# A minibinder for a MATH domain-containing protein from Brassicaceae

Target sequence: MVLKVYPNGDGVGVGNSLSLYLLSESNEKDYVRAKLRVLNQVPSNNVEKQVEGWPNAAENGWGFEKFIPLADLKDASKGFVVEDLLEVEVEIIAFSKTDSF

Starting binder: MSKRTYVLYLILIVEYDDDDDDDDDNKFDEYIFKIEADDEEEFERELRELRRRLRRLIRRLRRRGLRIVRIRLRFDFDPNENLTVEFEI

The two are predicted to dock like this:
């Protein structure tokens, strides 16, 4: 799997949102259950979205073109960007290959 | 606003699947990598090298039956730059 971050967006998110994906490099159908996060100084304010299933045919992966608005990241009072640094996290809950039995 | 330094931290959290665990919790290892570069070309070179090192590390961990459970990236955010960050995990 490949973790991809587009801080200025991808697809419909370009110029408006950060895009965040998990992509498969394999031709095999991998099942994934994961949580994608943009971290905040206050953990309860983290933006968290779950992905689950097999990769979609178009992108061969999971994720969101509009994960979090750039306006929220640019707003220093919202606590995402600290000292010009942003934290992004992926937590793998479940991952199953074709022969994972 | 001018950026003279590019910084990226990659934190890889790996769970042990060890049958000799007499503690109650799962055991985890943490692997931390840092890139610090003075310009974008150097940063991209170091990022490419980190990708190679990480790929080799992950293959080695998987051969030992270890699982990657969490990947955290901390990096310079510039909404005016289209910096794609990608890692094989």

All structures and binding outcomes here come from computation, not from experiment.

## The paired strands

The first mutant is R72I/L73R/I89L. Binder R72 forms a salt bridge with target E89 and lies against L39, while binder L73 and I89 pack against target L3 and M1. With these mutations, the binder is predicted to bind far worse, and the starting design remains the current lead. No reliable pose emerges, so the cause is uncertain, though a charge beside greasy target L3 is a plausible suspect.

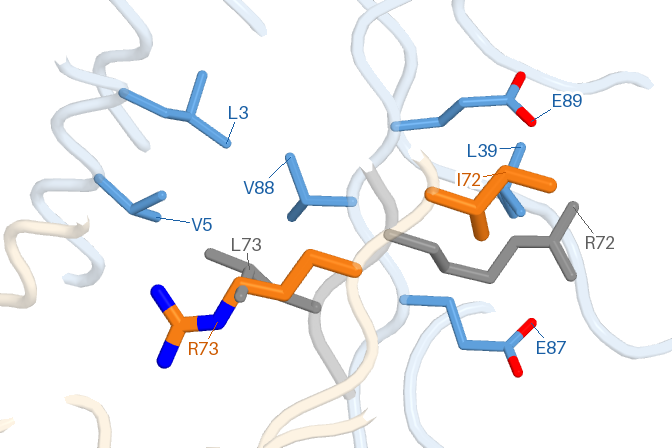
R72I and L73R near target L3, L39, V88 and E89, with old side chains gray, new ones orange and target residues blue. In every panel, a dashed line is a polar contact in that particular model; the text goes by what most predictions agree on, which may be fewer bonds.

F87L changes a binder residue that pairs with target L3 through its backbone. When it is applied, predicted binding stays about the same, and the lead stands. Leucine keeps that hydrogen bond, suggesting that the ring itself is dispensable.

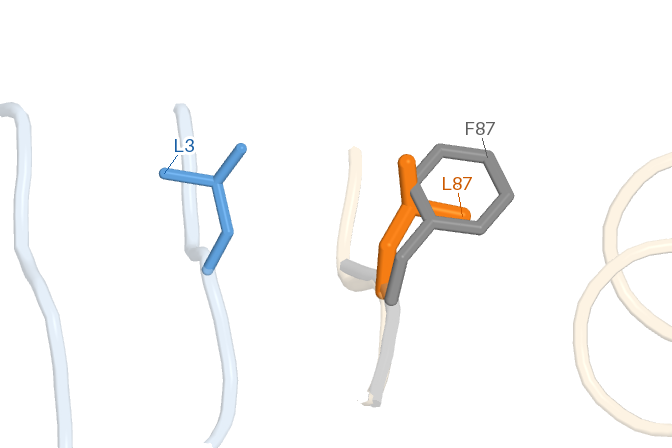
F87L beside target L3.

In I71F/N82S/F87Y, the original I71 and F87 pair with the backbone of target V90 and L3, and N82 grazes target N8. The combination seems to hurt binding in the model and is dropped. Both backbone bonds survive, F71 adds packing against target L3 and V90, and S82 makes no lasting contact. The contacts offer no clear explanation.

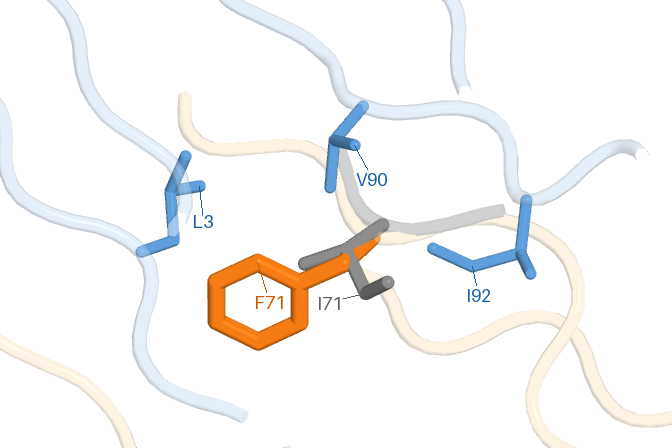
I71F with target L3, V90 and I92.

T84I alters a binder loop residue resting on target Y6. With it, the binder is expected to bind about equally well, so it is not kept. Isoleucine also reaches target K4, and binder N82 gains a hydrogen bond to target N8, apparently to little effect.

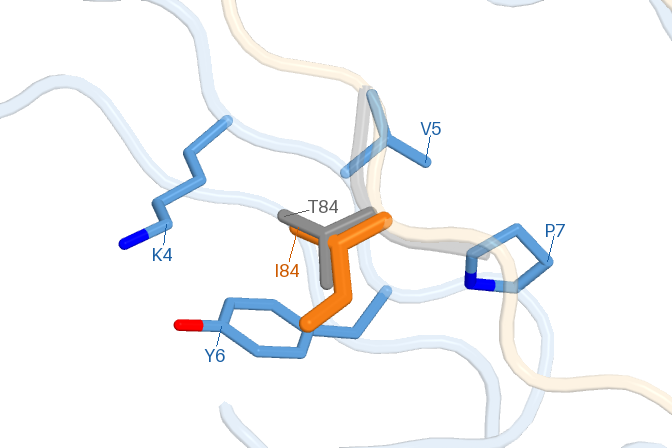
T84I among target K4, V5, Y6 and P7.

L73K/E81V/L83I replaces the leucine against target L3, along with loop residues that only brush target N8, V5 and P7. Predicted binding weakens greatly, and the mutant is discarded. K73 keeps the backbone pairing but lies against target L3 and V88, probably a costly place for a charge. The binder's loop also shifts, with P79 leaving target N8 and K74, so the blame may be shared.

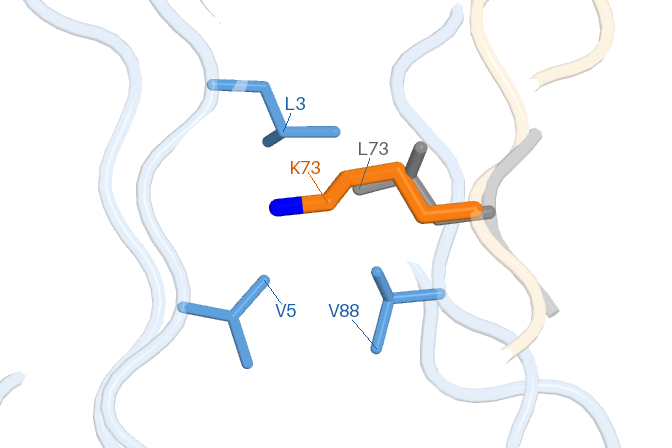
L73K with target L3, V5 and V88.

R70A removes a binder arginine that forms salt bridges with target E89 and E91 but sits near positively charged R37. This seems not to matter for predicted binding, and the lead is unchanged. Alanine hardly reaches the glutamates. Exposed salt bridges are often worth little, and relief from repulsion may offset their loss.

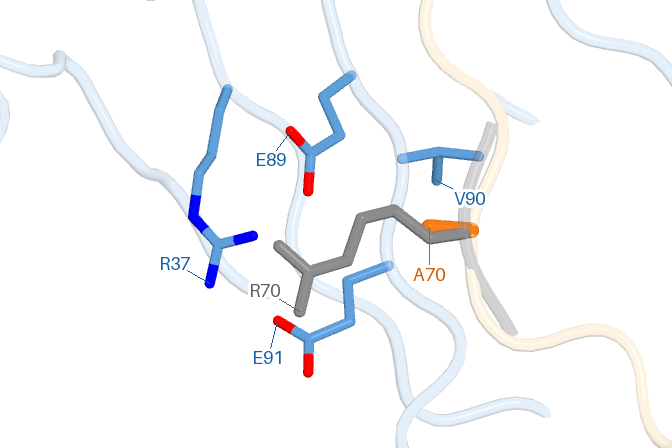
R70A near target R37, E89 and E91.

V69A/R70Q/L73R changes that same arginine, the valine paired with target I92, and the leucine against target L3. With these in place, the binder is predicted to bind far worse, and they are rejected. The model finds no trustworthy pose. Since R70 could be spared, suspicion falls on the smaller side chain at 69 and, again, the charge at 73.

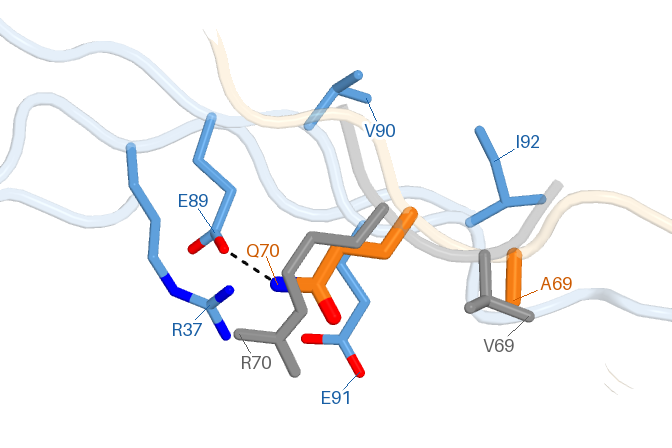
R70Q and V69A near target R37, E89, E91 and I92.

## The binder's loop and its flanks

D76T changes the end of the binder's third strand, where aspartate only skims target D84 and L85. When it is applied, predicted binding strengthens, and this mutant becomes the current lead. Threonine touches just as little, while the salt bridge to target E87 passes from binder R74 to R72. The contacts do not really explain the gain, but threonine suits a strand and removes a negative charge near target D84.

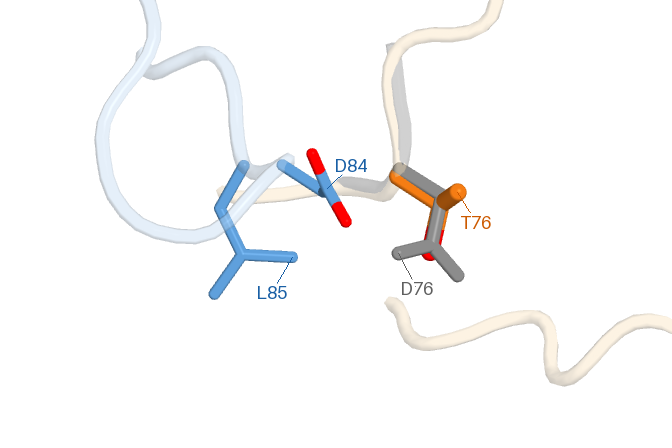
D76T beside target D84 and L85.

Next is L73E/F77N/I89A. Binder F77 nestles among target P7, L70, L73, V81 and L86, while binder L73 and I89 rest on target L3 and M1. The set seems to hurt modelled binding and is dropped. Of the pocket residues, N77 packs only against V81; A89 nearly loses target M1, and E73 puts a charge against target L3 and V88. Each plausibly sacrifices hydrophobic burial.

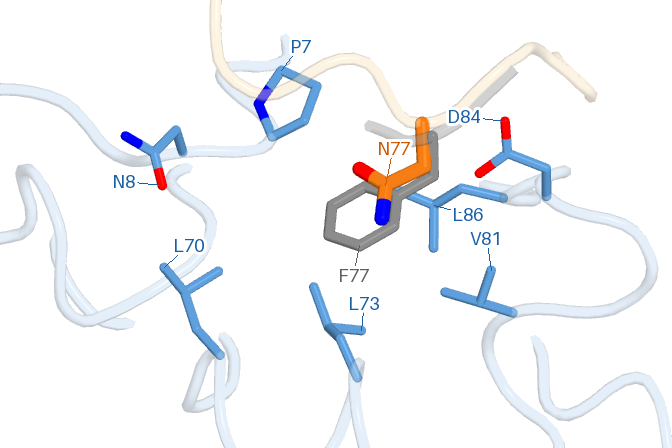
F77N with target P7, L70, L73, V81 and L86.

R72M/F77H/E88L alters the pocket phenylalanine, the arginine bridging target E87 and E89, and a glutamate close to target E25. With these mutations, predicted binding is far worse, and the D76T design stays ahead. H77 loses target P7 and L70, M72 cannot form salt bridges, and L88 makes little contact. A smaller, more polar ring probably fills the pocket poorly, although it is not tested alone.

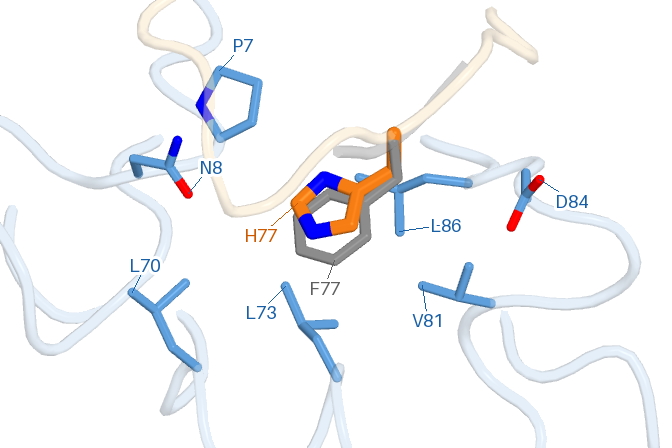
F77H with target P7, L70, L73, V81 and L86.

In I71V/R74M/E81R, the original I71 pairs with target V90, R74 lies across target L85 and E87, and E81 hydrogen-bonds to target N8. When these are applied, binding is expected to persist largely unchanged, and none is kept. V71 preserves the pairing and M74 the packing, while R81 only grazes N8. A long uncharged side chain seems sufficient at 74.

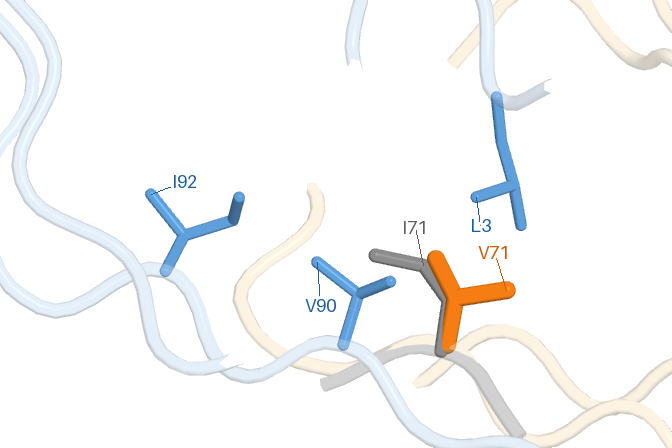
I71V with target L3, V90 and I92.

I68R/T84V/V85I changes binder residues that respectively brush target I92, rest on Y6 and pair with V5. Together they seem to help predicted binding, and the mutant, still carrying D76T, becomes the current lead. The mutated positions make much the same contacts as before. Elsewhere, binder F75 regains target V88, I89 reaches target I92, and R74 recovers its salt bridge to target E87. The strands may sit more snugly, but no single mutation can be credited.

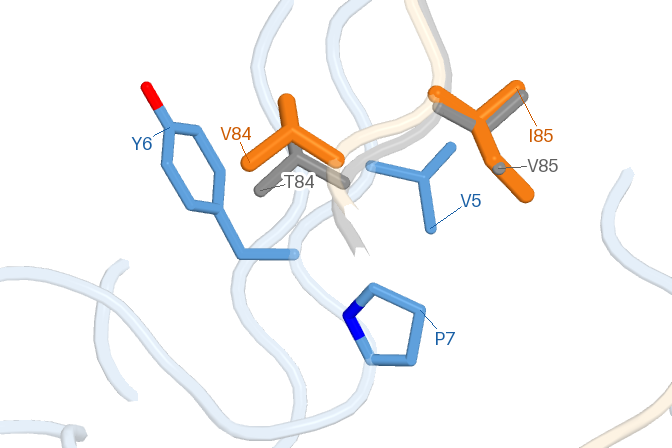
V85I and T84V beside target V5, Y6 and P7.

## Side chains along the strand edges

V69I/E81L/F87Y alters the backbone partners of target I92 and L3, plus a glutamate now barely reaching target N8. With these changes, the binder is predicted to bind worse, so the lead holds. Y87 now pairs with target M1 instead of L3, and binder I85 loses its bond to target V5. The binder's last strand appears to have slipped out of register.

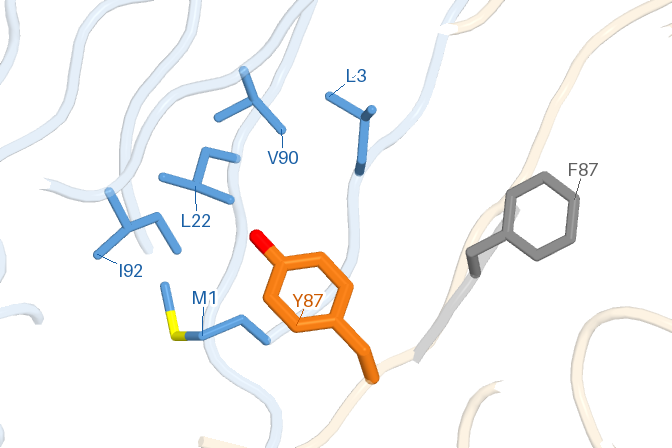
F87Y with target M1, L3, L22 and I92, the old binder overlaid on the new pose.

V69F/R72Y/F87W revisits the partners of target I92 and L3, and replaces the arginine that meets target L39 and E89. When it is applied, predicted binding weakens, and it is set aside. F69 packs against target I92 and F95, and Y72 hydrogen-bonds to target E87, but W87 and I85 lose their backbone bonds to target L3 and V5. The extra bulk may pry the last strand away.

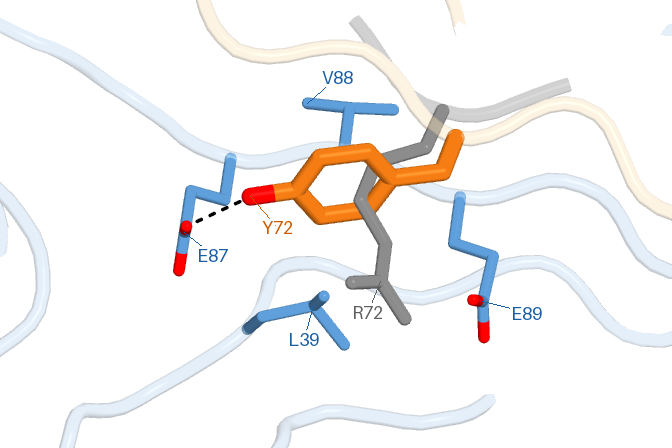
R72Y near target L39, E87 and E89.

I71Y/R72Y/F75W changes the same arginine, the partner of target V90, and F75, which covers target P7, L86 and V88. The trio seems to hurt computed binding badly and is rejected. Yet its backbone bonds persist, W75 also reaches target V5, and Y72 hydrogen-bonds to target E89. The contacts do not account for so large a loss; crowding by the larger rings is one possibility.

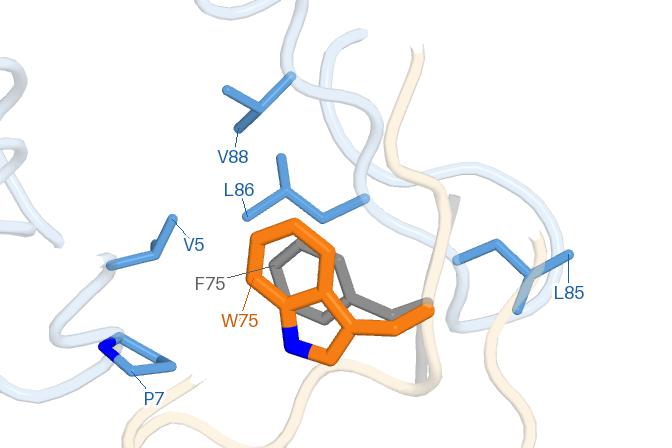
F75W with target V5, P7, L86 and V88.

## The arginines and their neighbours

R72Q alone removes the binder's charge beside target L39 and E89. With it, the binder is expected to bind about equally well, and the lead is retained. Glutamine hydrogen-bonds to E89, and binder R70 switches its salt bridge from target E91 to E89, so the charge at 72 looks replaceable.

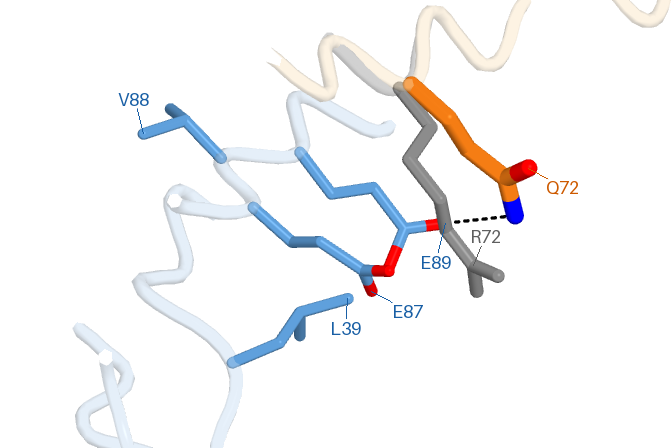
R72Q near target L39, E87 and E89.

In R67L/E81Y/F87A, the original R67 and F87 pair with the backbone of target A94 and L3, and E81 skims target N8. When these are applied, predicted binding weakens, and they are dropped. L67 and A87 both lose their backbone bonds, and Y81 finds no stable partner. The interface probably frays at the far ends of both strands.

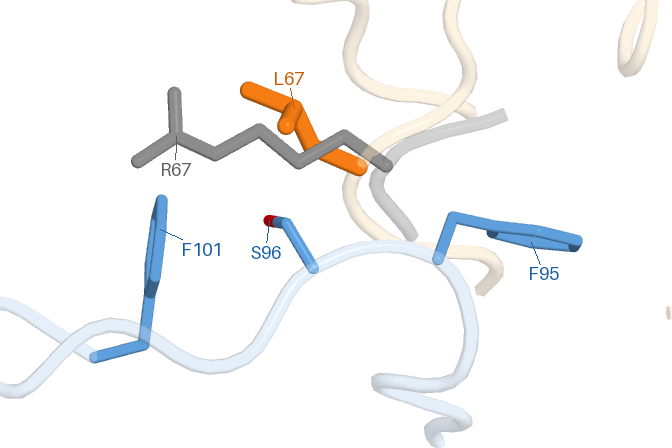
R67L near target F95, S96 and F101.

R72N/F77L/F87G changes the arginine at target E89, the pocket phenylalanine and the partner of target L3. This seems to hurt predicted binding, and the lead stays. N72 hydrogen-bonds to target E87 and E89 and G87 keeps its pairing, but L77 packs only against target L86. An underfilled pocket is a likely cause, and glycine may also loosen the strand.

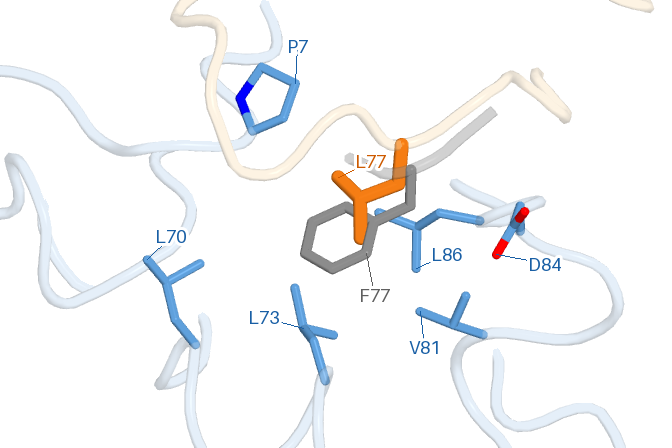
F77L with target P7, L70, L73, V81 and L86.

R70M/R72I/V84L replaces the arginines bridging to target E91 and E89, and the valine on target Y6. With these mutations, predicted binding is about the same, so they are not adopted. M70 and I72 still lie against target E89, and L84 adds target K4. Packing seems able to stand in for these salt bridges.

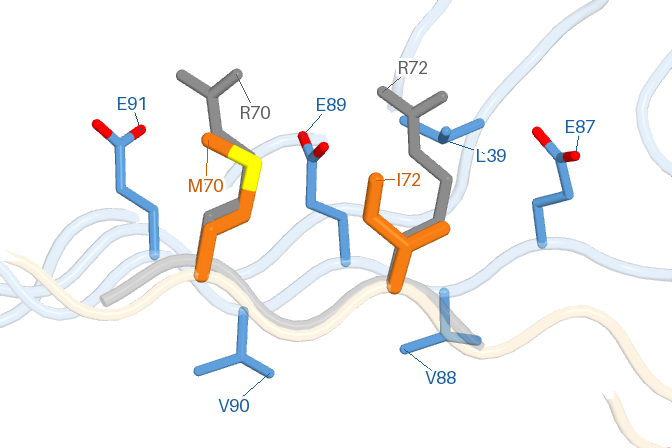
R70M and R72I near target L39, E87, E89 and E91.

## What this target wants

The best design overall carries I68R/D76T/T84V/V85I. It is predicted to bind better than the start, with a confidently modelled interface.

Final binder: MSKRTYVLYLILIVEYDDDDDDDDDNKFDEYIFKIEADDEEEFERELRELRRRLRRLIRRLRRRGLRRVRIRLRFTFDPNENLVIEFEI

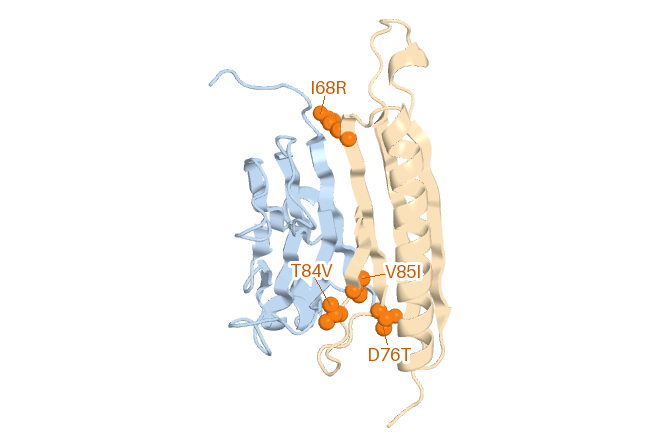
The final complex, with the target pale blue, the binder pale orange and side chains that differ from the start as orange spheres.

The predictions favor a binder that pairs with two target strands. Binder positions 67, 69, 71, 73 and 75 hydrogen-bond along the target backbone from A94 to L86, while 85, 87 and 89 pair with target V5, L3 and M1. Hydrophobic side chains suit 69 through 75 on this face and the last strand, with leucine at 73 and phenylalanine at 75. Phenylalanine is favored at 77, filling the pocket of target P7, L70, L73, V81 and L86, and either phenylalanine or leucine serves at 87.

Threonine at 76 is the only isolated predicted gain; R68, V84 and I85 help as a set. The binder's arginines at 70, 72 and 74 tolerate several uncharged replacements, despite facing target glutamates.

The predictions argue against a charge at 73, a smaller or polar residue at 77, larger rings at 71, 75 or 87, and very small residues at 87. These warnings all come from combined mutations, so they are inferences, but they suggest that strand register and a well-fitted hydrophobic face matter more than added contacts.